Side-chain substitutions in a minibinder against a tetratricopeptide repeat protein

The target was a tetratricopeptide repeat protein from Actinomycetes.

Target sequence: MSAEQQQIAELIATGNDGRMYATEPDRLRRLVRYELAREERLSQPELRQAGVGLIALGEYAEARRVLAAAVDRAAVPRQRVAALVNLGDAHRYSGDLGDAEPLYEQAIEIARAESPNTLHFALQHYGKHLIDARRPHLAVEVLTEVLAMRQRIGDPALVTATQEALSAARAAVGQRTI

Starting binder sequence: MKKMTLSEAKEEARKAHAAAEEEAAANPGLSEDEKKALYAKAFYEVLKKYFRLNGIDRDPTDEDLEDLFDDIYFMRF

The predicted pose of the binder on its target:
Amino acid sequence: MSAEQQQIAELIATGNDGRMYATEPDRLRRLVRYELAREERLSQPELRQAGVGLIALGEYAEARRVLAAAVDRAAVPRQRVAALVNLGDAHRYSGDLGDAEPLYEQAIEIARAESPNTLHFALQHYGKHLIDARRPHLAVEVLTEVLAMRQRIGDPALVTATQEALSAARAAVGQRTI
Amino acid sequence: MKKMTLSEAKEEARKAHAAAEEEAAANPGLSEDEKKALYAKAFYEVLKKYFRLNGIDRDPTDEDLEDLFDDIYFMRF
């Protein structure tokens, strides 16, 4: 756990479209480049978090490389779930929804079987994927389940994030013609 | 004995981390290793309390600290 990890997190926000973006791109890029210059010495969570920084910077090809390495280095189910979800995000953000979907599905399968505390995270990101994949009715179903999970966890920021995603899914349902 | 929820532990850890950041800022001569130790100590004490109040009979590891940090700062996205 390092100052660089916390600074990376502080430079990422969620936009109105529910996507991560860099609030100060030049600073975030320098931090991520500094971390990746030491890639072999990073812990698996540090490597994944640098990959999340790359997603927020729009550097999707490098994000996919880094996050695939984080999947390969995962030593416990929690690490594998988190890395698979974010690898799915890297594919989804670049428009490759076909490659993203199986990564989310694998993450959900592992979370249900071996890492239940990460299931809400995997389902949240899968729900956002379903909106992008133009399956908003299923997104509403998935995100409603996530909302119940996050209400039980009792973290207001997580609940708010799911309420916003669910609102976007419901709006997308309303925009479809019969 | 009253259990501590994960949400309460995350809030206590967030506050403890902010206090450690203020201490680091007030002492610009601290090395990077000394700053890391301040931040790690902040999370360690909260997790030790959480484990005790939830009947978990072991001390936190570095992995436990990293998982808590990730829950607070990265799984929110």

All structures and outcomes here were predicted by computer, and none was tested experimentally.

1. The first design carried p.Ala40Gln, in the binder's second helix, where alanine had only grazed target Met1. It scored about level with the starting binder. Glutamine was just as marginal against Met1, so its extra length apparently added little. Binder Arg14 gained a salt bridge to target Asp155 and binder Glu66 reached Met1, but the starting binder remained the parent, the best design so far and the basis for the next.

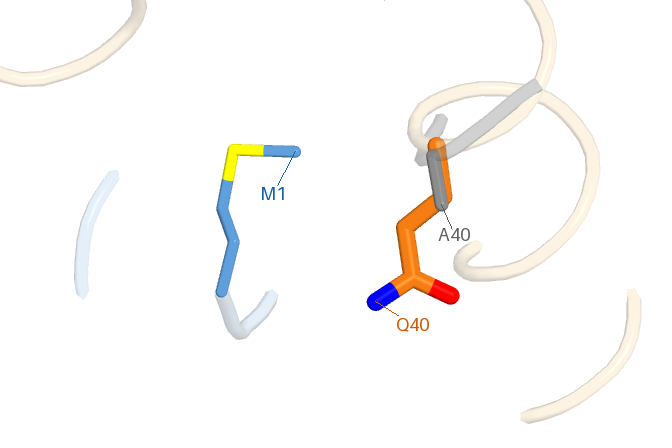
The p.Ala40Gln site beside target Met1, with the old side chain gray, the new one orange and target residues blue. Dashes in these pictures mark polar contacts in a single prediction; the discussion ignores those that don't recur across predictions.

2. The substitution p.Met75Phe fell in the binder's C-terminal tail, where methionine lay against target Arg78 and Phe121. Computed binding was essentially unchanged. The ring kept both partners and also reached target Ala82 and Thr118, suggesting that this patch accepted either hydrophobic side chain without rewarding wider coverage. Methionine stayed.

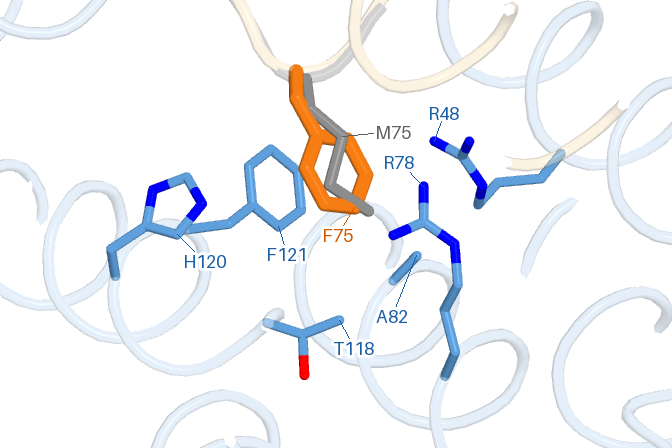
The p.Met75Phe site with target Arg78, Ala82, Thr118 and Phe121.

3. In the binder's first helix, p.Lys10Arg replaced a lysine that formed a salt bridge with target Asp155. This design outperformed the parent in silico and took its place. Arginine made the same bridge, so the contacts alone did not explain the gain. Its flat guanidinium group can offer a carboxylate paired hydrogen bonds, which may have suited Asp155 better.

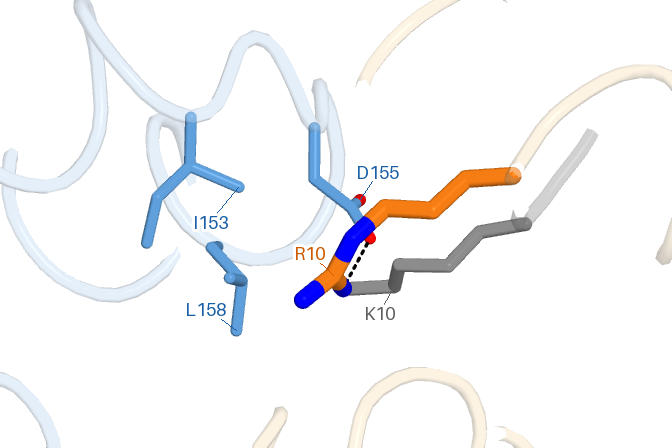
The p.Lys10Arg site with target Ile153, Asp155 and Leu158.

4. Next came p.Glu32Leu/p.Asp70Asn/p.Phe74Met. Binder Glu32, in the second helix, sat near the like-charged target Glu4. In the third helix, Asp70 formed salt bridges with target Arg48 and Arg78 and a hydrogen bond with Gln49, while Phe74 rested against target Ile8, Ala9, Gln49 and Val52. Computed binding went down sharply, and the parent was kept. Leu32 had no stable partner, Asn70 only hydrogen-bonded to Arg48, and Met74 touched Arg48, Gln49 and Val52 but left Ile8 and Ala9. Losing both charge pairing and aromatic packing probably outweighed any relief of repulsion, although the substitutions could not be judged separately.

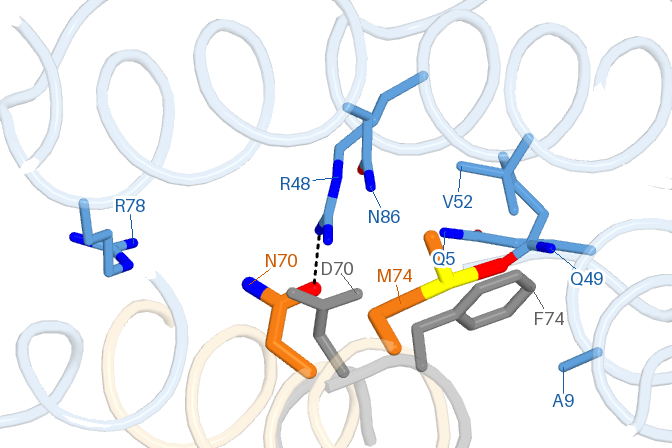
The p.Phe74Met/p.Asp70Asn sites with target Ala9, Arg48, Gln49, Val52 and Arg78.

5. With p.Tyr73Val, the binder's third helix exchanged a tyrosine that only brushed target Ala9. The design scored far below the parent and was dropped. Valine made faint contact with target Gln6 and Ala9, while binder His17 lost its hydrogen bond to Gln6, and binder Asp67 and Met75 each lost an interaction with target Arg78. The ring may have supported the surrounding interface more than its direct contact suggested; valine is also a poor helix former.

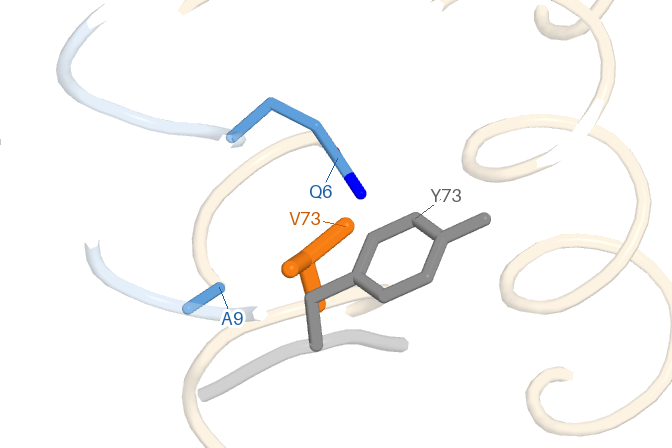
The p.Tyr73Val site with target Gln6 and Ala9.

6. The combination p.Arg10Gln/p.Phe69Trp/p.Asp71Glu altered the binder's salt bridge to target Asp155 and two third-helix residues: Phe69, which lay against target Met1, Gln5 and Gln6, and Asp71, which paired with target Arg78. It underperformed the parent in silico by a wide margin and was discarded. Gln10 had no lasting contact, Trp69 kept only Met1, and Glu71 hardly reached Arg78. Any of these losses could have mattered. The change at position 71 suggested that preserving a charge need not preserve the geometry of a salt bridge.

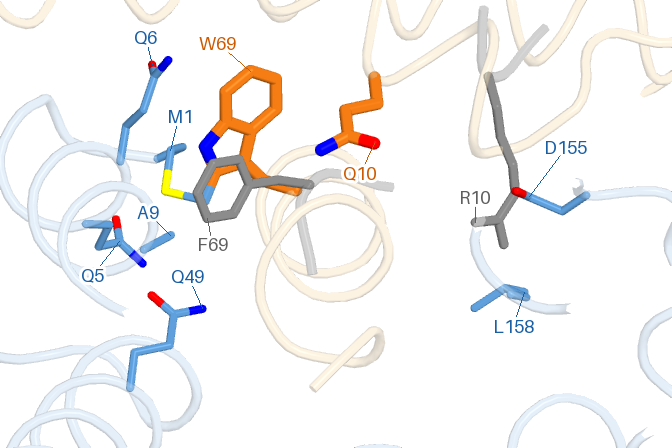
The p.Phe69Trp/p.Arg10Gln sites with target Met1, Gln5, Gln6 and Asp155.

7. In the binder's tail, p.Arg76Val replaced an arginine hydrogen-bonded to the backbone of target Ala9. Computed binding went down, so arginine was retained. Valine settled against target Leu158 instead. Its short, nonpolar side chain cannot donate a hydrogen bond, and the new hydrophobic contact was apparently insufficient compensation.

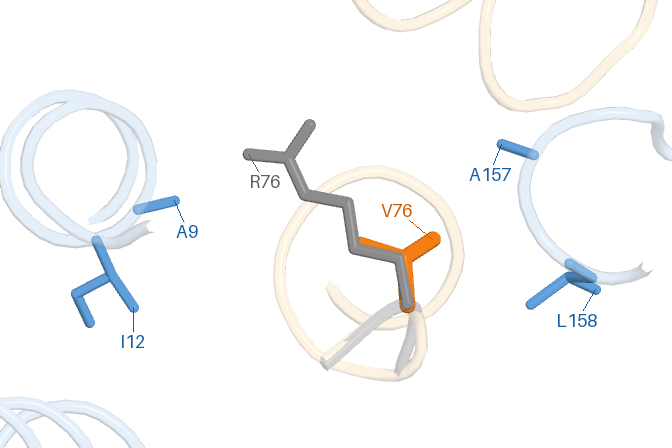
The p.Arg76Val site with target Ala9, Ile12, Ala157 and Leu158.

8. The substitution p.His17Leu changed a residue in the binder's first helix that both leaned against target Gln6 and hydrogen-bonded to it. The result scored above the parent and succeeded it. Leucine kept the packing without the hydrogen bond. Elsewhere, binder Lys36 gained a salt bridge to target Glu46, and binder Met75 reached target Ala82. Leucine may have fitted Gln6 better while stabilizing its own helix, making the polar interaction dispensable.

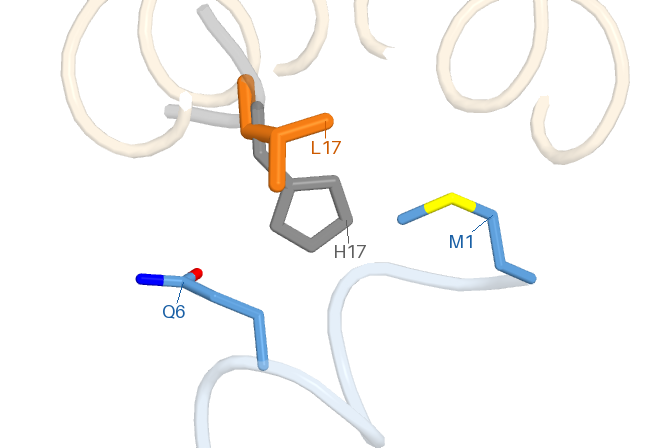
The p.His17Leu site with target Met1 and Gln6, the old binder superimposed on the new pose.

9. The design p.Lys3Arg/p.Ala13Met/p.Ile72Val changed the binder's N-terminal loop, first helix and third helix, at residues with no consistent target contact. It scored below the parent and was set aside. Arg3 just skimmed target Arg152 and Ile153, while Met13 and Val72 still had no stable partners. The contacts offered no clear explanation, though altered packing within the binder was possible.

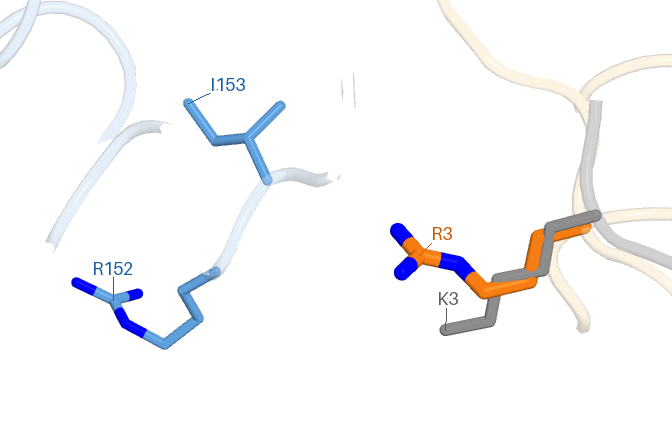
The p.Lys3Arg site with target Arg152 and Ile153.

10. The substitution p.Ala40Gln returned, now in a parent carrying Arg10 and Leu17, where binder Ala40 still only grazed target Met1. Computed binding held about steady. This time glutamine made fuller contact with Met1, but that alone seemed to be worth little, and the parent was unchanged.

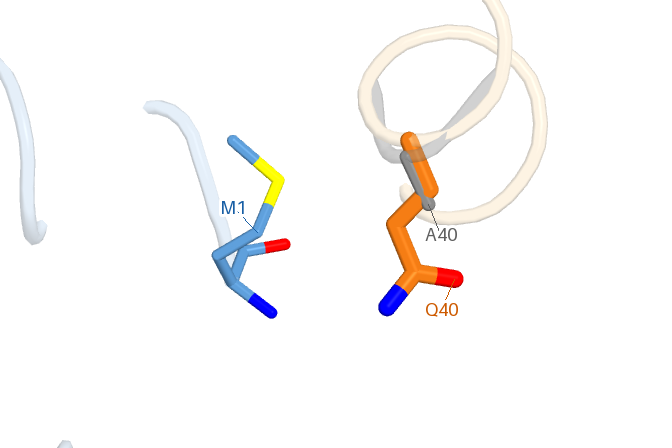
The p.Ala40Gln site in the later parent, beside target Met1.

11. The design p.Leu6Asn/p.Ala40Gln/p.Tyr73Phe touched each binder helix. Leu6 lay against target Asp155, with a backbone hydrogen bond to it; Ala40 brushed target Met1; and Tyr73 by now rested on target Gln6 and Ala9. Computed binding went up, and this became the parent. Asn6 preserved both interactions with Asp155, Gln40 met Met1 and hydrogen-bonded to its backbone, and Phe73 extended the ring's contacts to target Glu10. Binder Arg14 took over a salt bridge to Glu10 from binder Arg10, and binder Ala13 gained a backbone hydrogen bond to Gln6, while binder Ser7 lost its bonds to Asp155. A closer fit along the target's N-terminal helix was a plausible cause. Gln40 alone had twice been neutral, so the gain probably required at least one of the other substitutions.

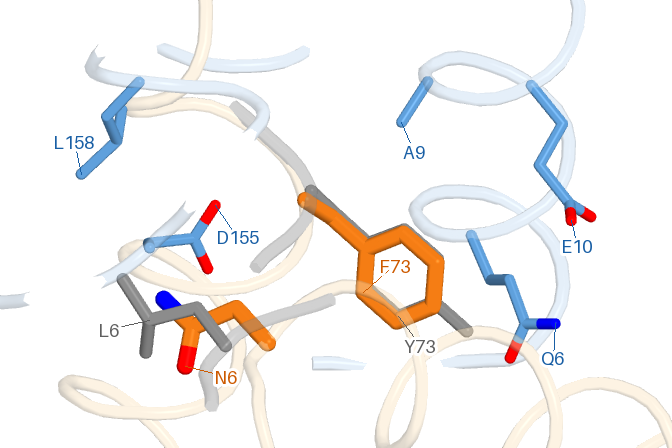
The p.Tyr73Phe/p.Leu6Asn sites with target Gln6, Ala9, Glu10 and Asp155.

12. In p.Phe43Tyr/p.Glu66Met/p.Phe69Trp, all the replaced binder residues touched target Met1. Phe43 did so from the second helix. From the third, Glu66 also bonded to the Met1 backbone and sat near the like-charged target Glu46, while Phe69 also covered target Gln5 and Gln6. The design scored far below the parent and was abandoned. Tyr43 spread across target Met1, Ser2, Ala3 and Gln6, hydrogen-bonding to the last, but Met66 moved to target Pro45, and Trp69 again kept only Met1. Binder Ala13 and Leu17 also lost their interactions with Gln6. The larger rings may have crowded this region, though the lost Glu66 bond could equally have contributed.

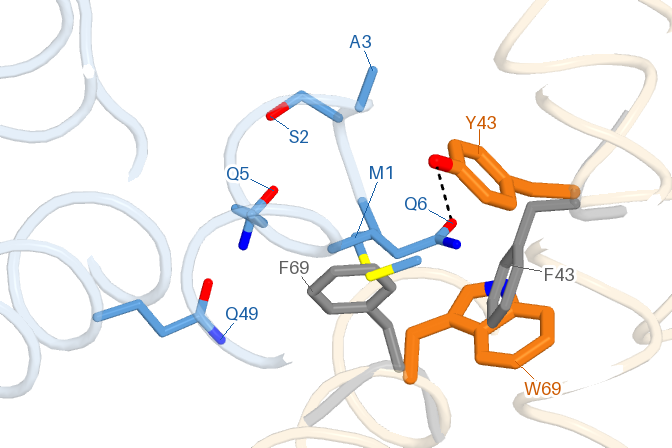
The p.Phe43Tyr/p.Phe69Trp sites with target Met1, Ser2, Ala3, Gln5 and Gln6.

13. The substitution p.Leu17Tyr put a phenol ring where binder Leu17 nestled against target Ala3 and Gln6. In silico it underperformed the parent, which was kept. Tyrosine touched Gln6 but not Ala3, and hydrogen bonds from binder Ala13 to Gln6 and binder Glu21 to target Gln7 disappeared. The rigid ring probably disturbed the fit of neighboring residues.

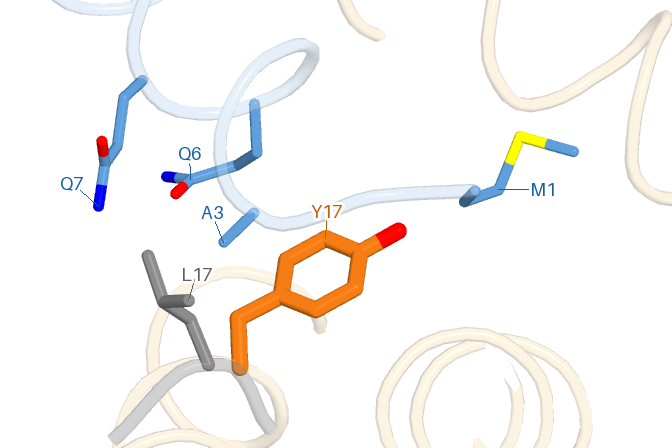
The p.Leu17Tyr site with target Met1, Ala3, Gln6 and Gln7.

14. With p.Leu17Phe, the same binder leucine, lying against target Ala3 and Gln6, gave way to a ring without a hydroxyl. Computed binding went down here too, and leucine stayed. Phenylalanine touched target Met1 and Gln6, but the same Ala13 and Glu21 hydrogen bonds were lost. Since histidine, tyrosine and phenylalanine all trailed leucine, ring shape seemed a likelier problem than polarity.

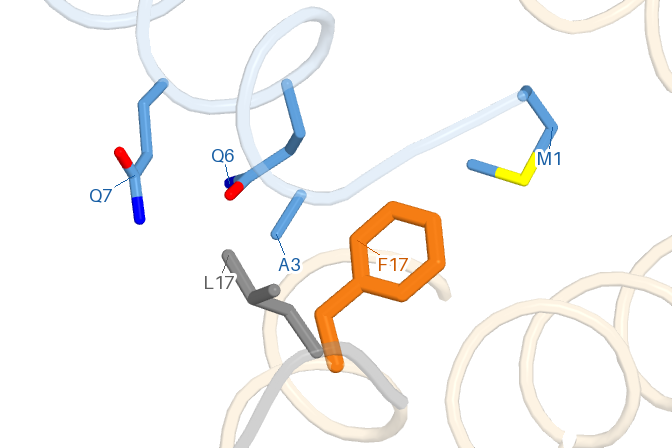
The p.Leu17Phe site with target Met1, Ala3, Gln6 and Gln7.

15. The combination p.Asn6Lys/p.Phe43Tyr/p.Leu65Phe replaced binder Asn6, which contacted target Asp155 and bonded to it through the backbone, Phe43, which lay against target Met1, and the third helix's Leu65, which only brushed Met1. It scored far below the parent and was not carried forward. Lys6 scarcely touched Asp155 despite their opposite charges, Phe65 remained marginal, and Tyr43 left Met1 for target Gln6 and Glu10, hydrogen-bonding to the latter. Binder Arg10 regained its bridge to Asp155, but binder Arg14 lost Glu10. Tyr43 may have displaced Arg14, although no single substitution could be blamed.

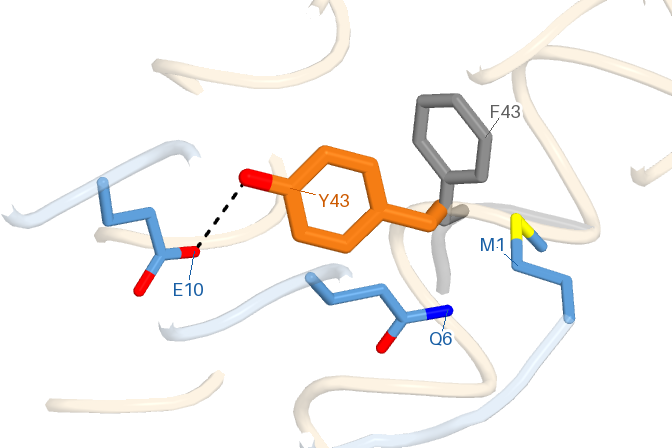
The p.Phe43Tyr site with target Met1, Gln6 and Glu10, the old binder superimposed on the new pose.

16. The design p.Leu17His/p.Phe43Leu/p.Glu66Ile changed binder Leu17, which met target Ala3 and Gln6, and binder Phe43 and Glu66, which flanked target Met1, with Glu66 bonded to its backbone. Computed binding went down, and the parent stood. His17 shifted to target Gln7, Leu43 kept Met1, and Ile66 moved to target Pro45. Histidine had already trailed leucine, and losing the Glu66 hydrogen bond may have cost more than removing its charge near target Glu46 saved.

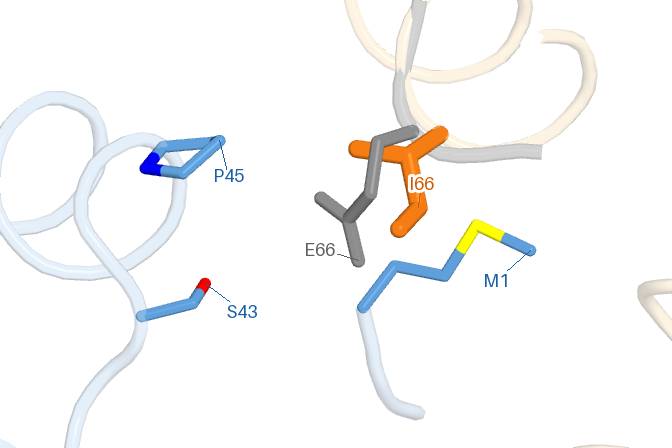
The p.Glu66Ile site with target Met1, Ser43 and Pro45.

The best design overall was design 11, carrying p.Leu6Asn/p.Lys10Arg/p.His17Leu/p.Ala40Gln/p.Tyr73Phe. It scored far above the starting binder, and its interface was predicted with confidence.

Final binder sequence: MKKMTNSEAREEARKALAAAEEEAAANPGLSEDEKKALYQKAFYEVLKKYFRLNGIDRDPTDEDLEDLFDDIFFMRF

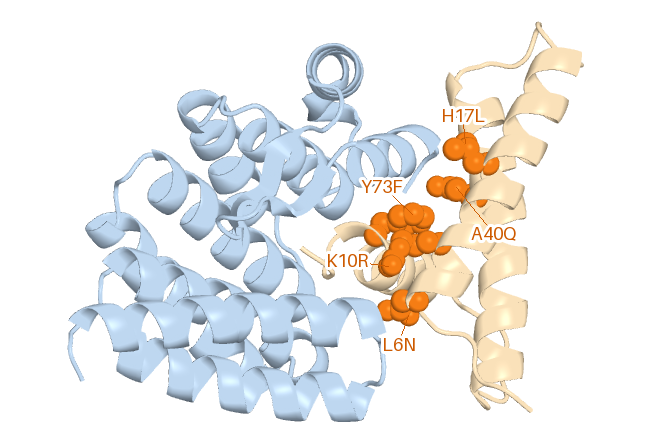
The final complex, with the target pale blue, the binder pale orange and side chains differing from the start shown as orange spheres.

The predictions favored a binder that fitted closely around the target's N-terminal helix. The clearest evidence came from single substitutions. Binder position 17, beside target Ala3 and Gln6, preferred leucine to every ring tried. Position 73, over target Gln6 and Ala9, did far better with an aromatic ring than with valine. Position 76 preferred arginine, bonded to the target's Ala9 backbone, to valine. Position 10 preferred arginine to lysine, although its bridge to target Asp155 did not persist in the final model. Position 75, against target Arg78 and Phe121, accepted methionine or phenylalanine.

Combined substitutions and the final model gave more tentative guidance. They favored phenylalanine at binder positions 43 and 69 against target Met1, and at 74 against target Ile8, Ala9 and Val52. Binder Asp67, Asp70 and Asp71 supplied short acidic side chains for target Arg78, with Asp70 also serving target Arg48. Binder Gln40 and Glu66 bonded to the Met1 backbone, binder Arg14 paired with target Glu10, and binder Asn6 sat against Asp155. The predictions argued against combinations that put Tyr43 or Trp69 in the binder, made Glu66 hydrophobic, or neutralized Asp70 or lengthened Asp71, and against assuming that wider contact means a better design.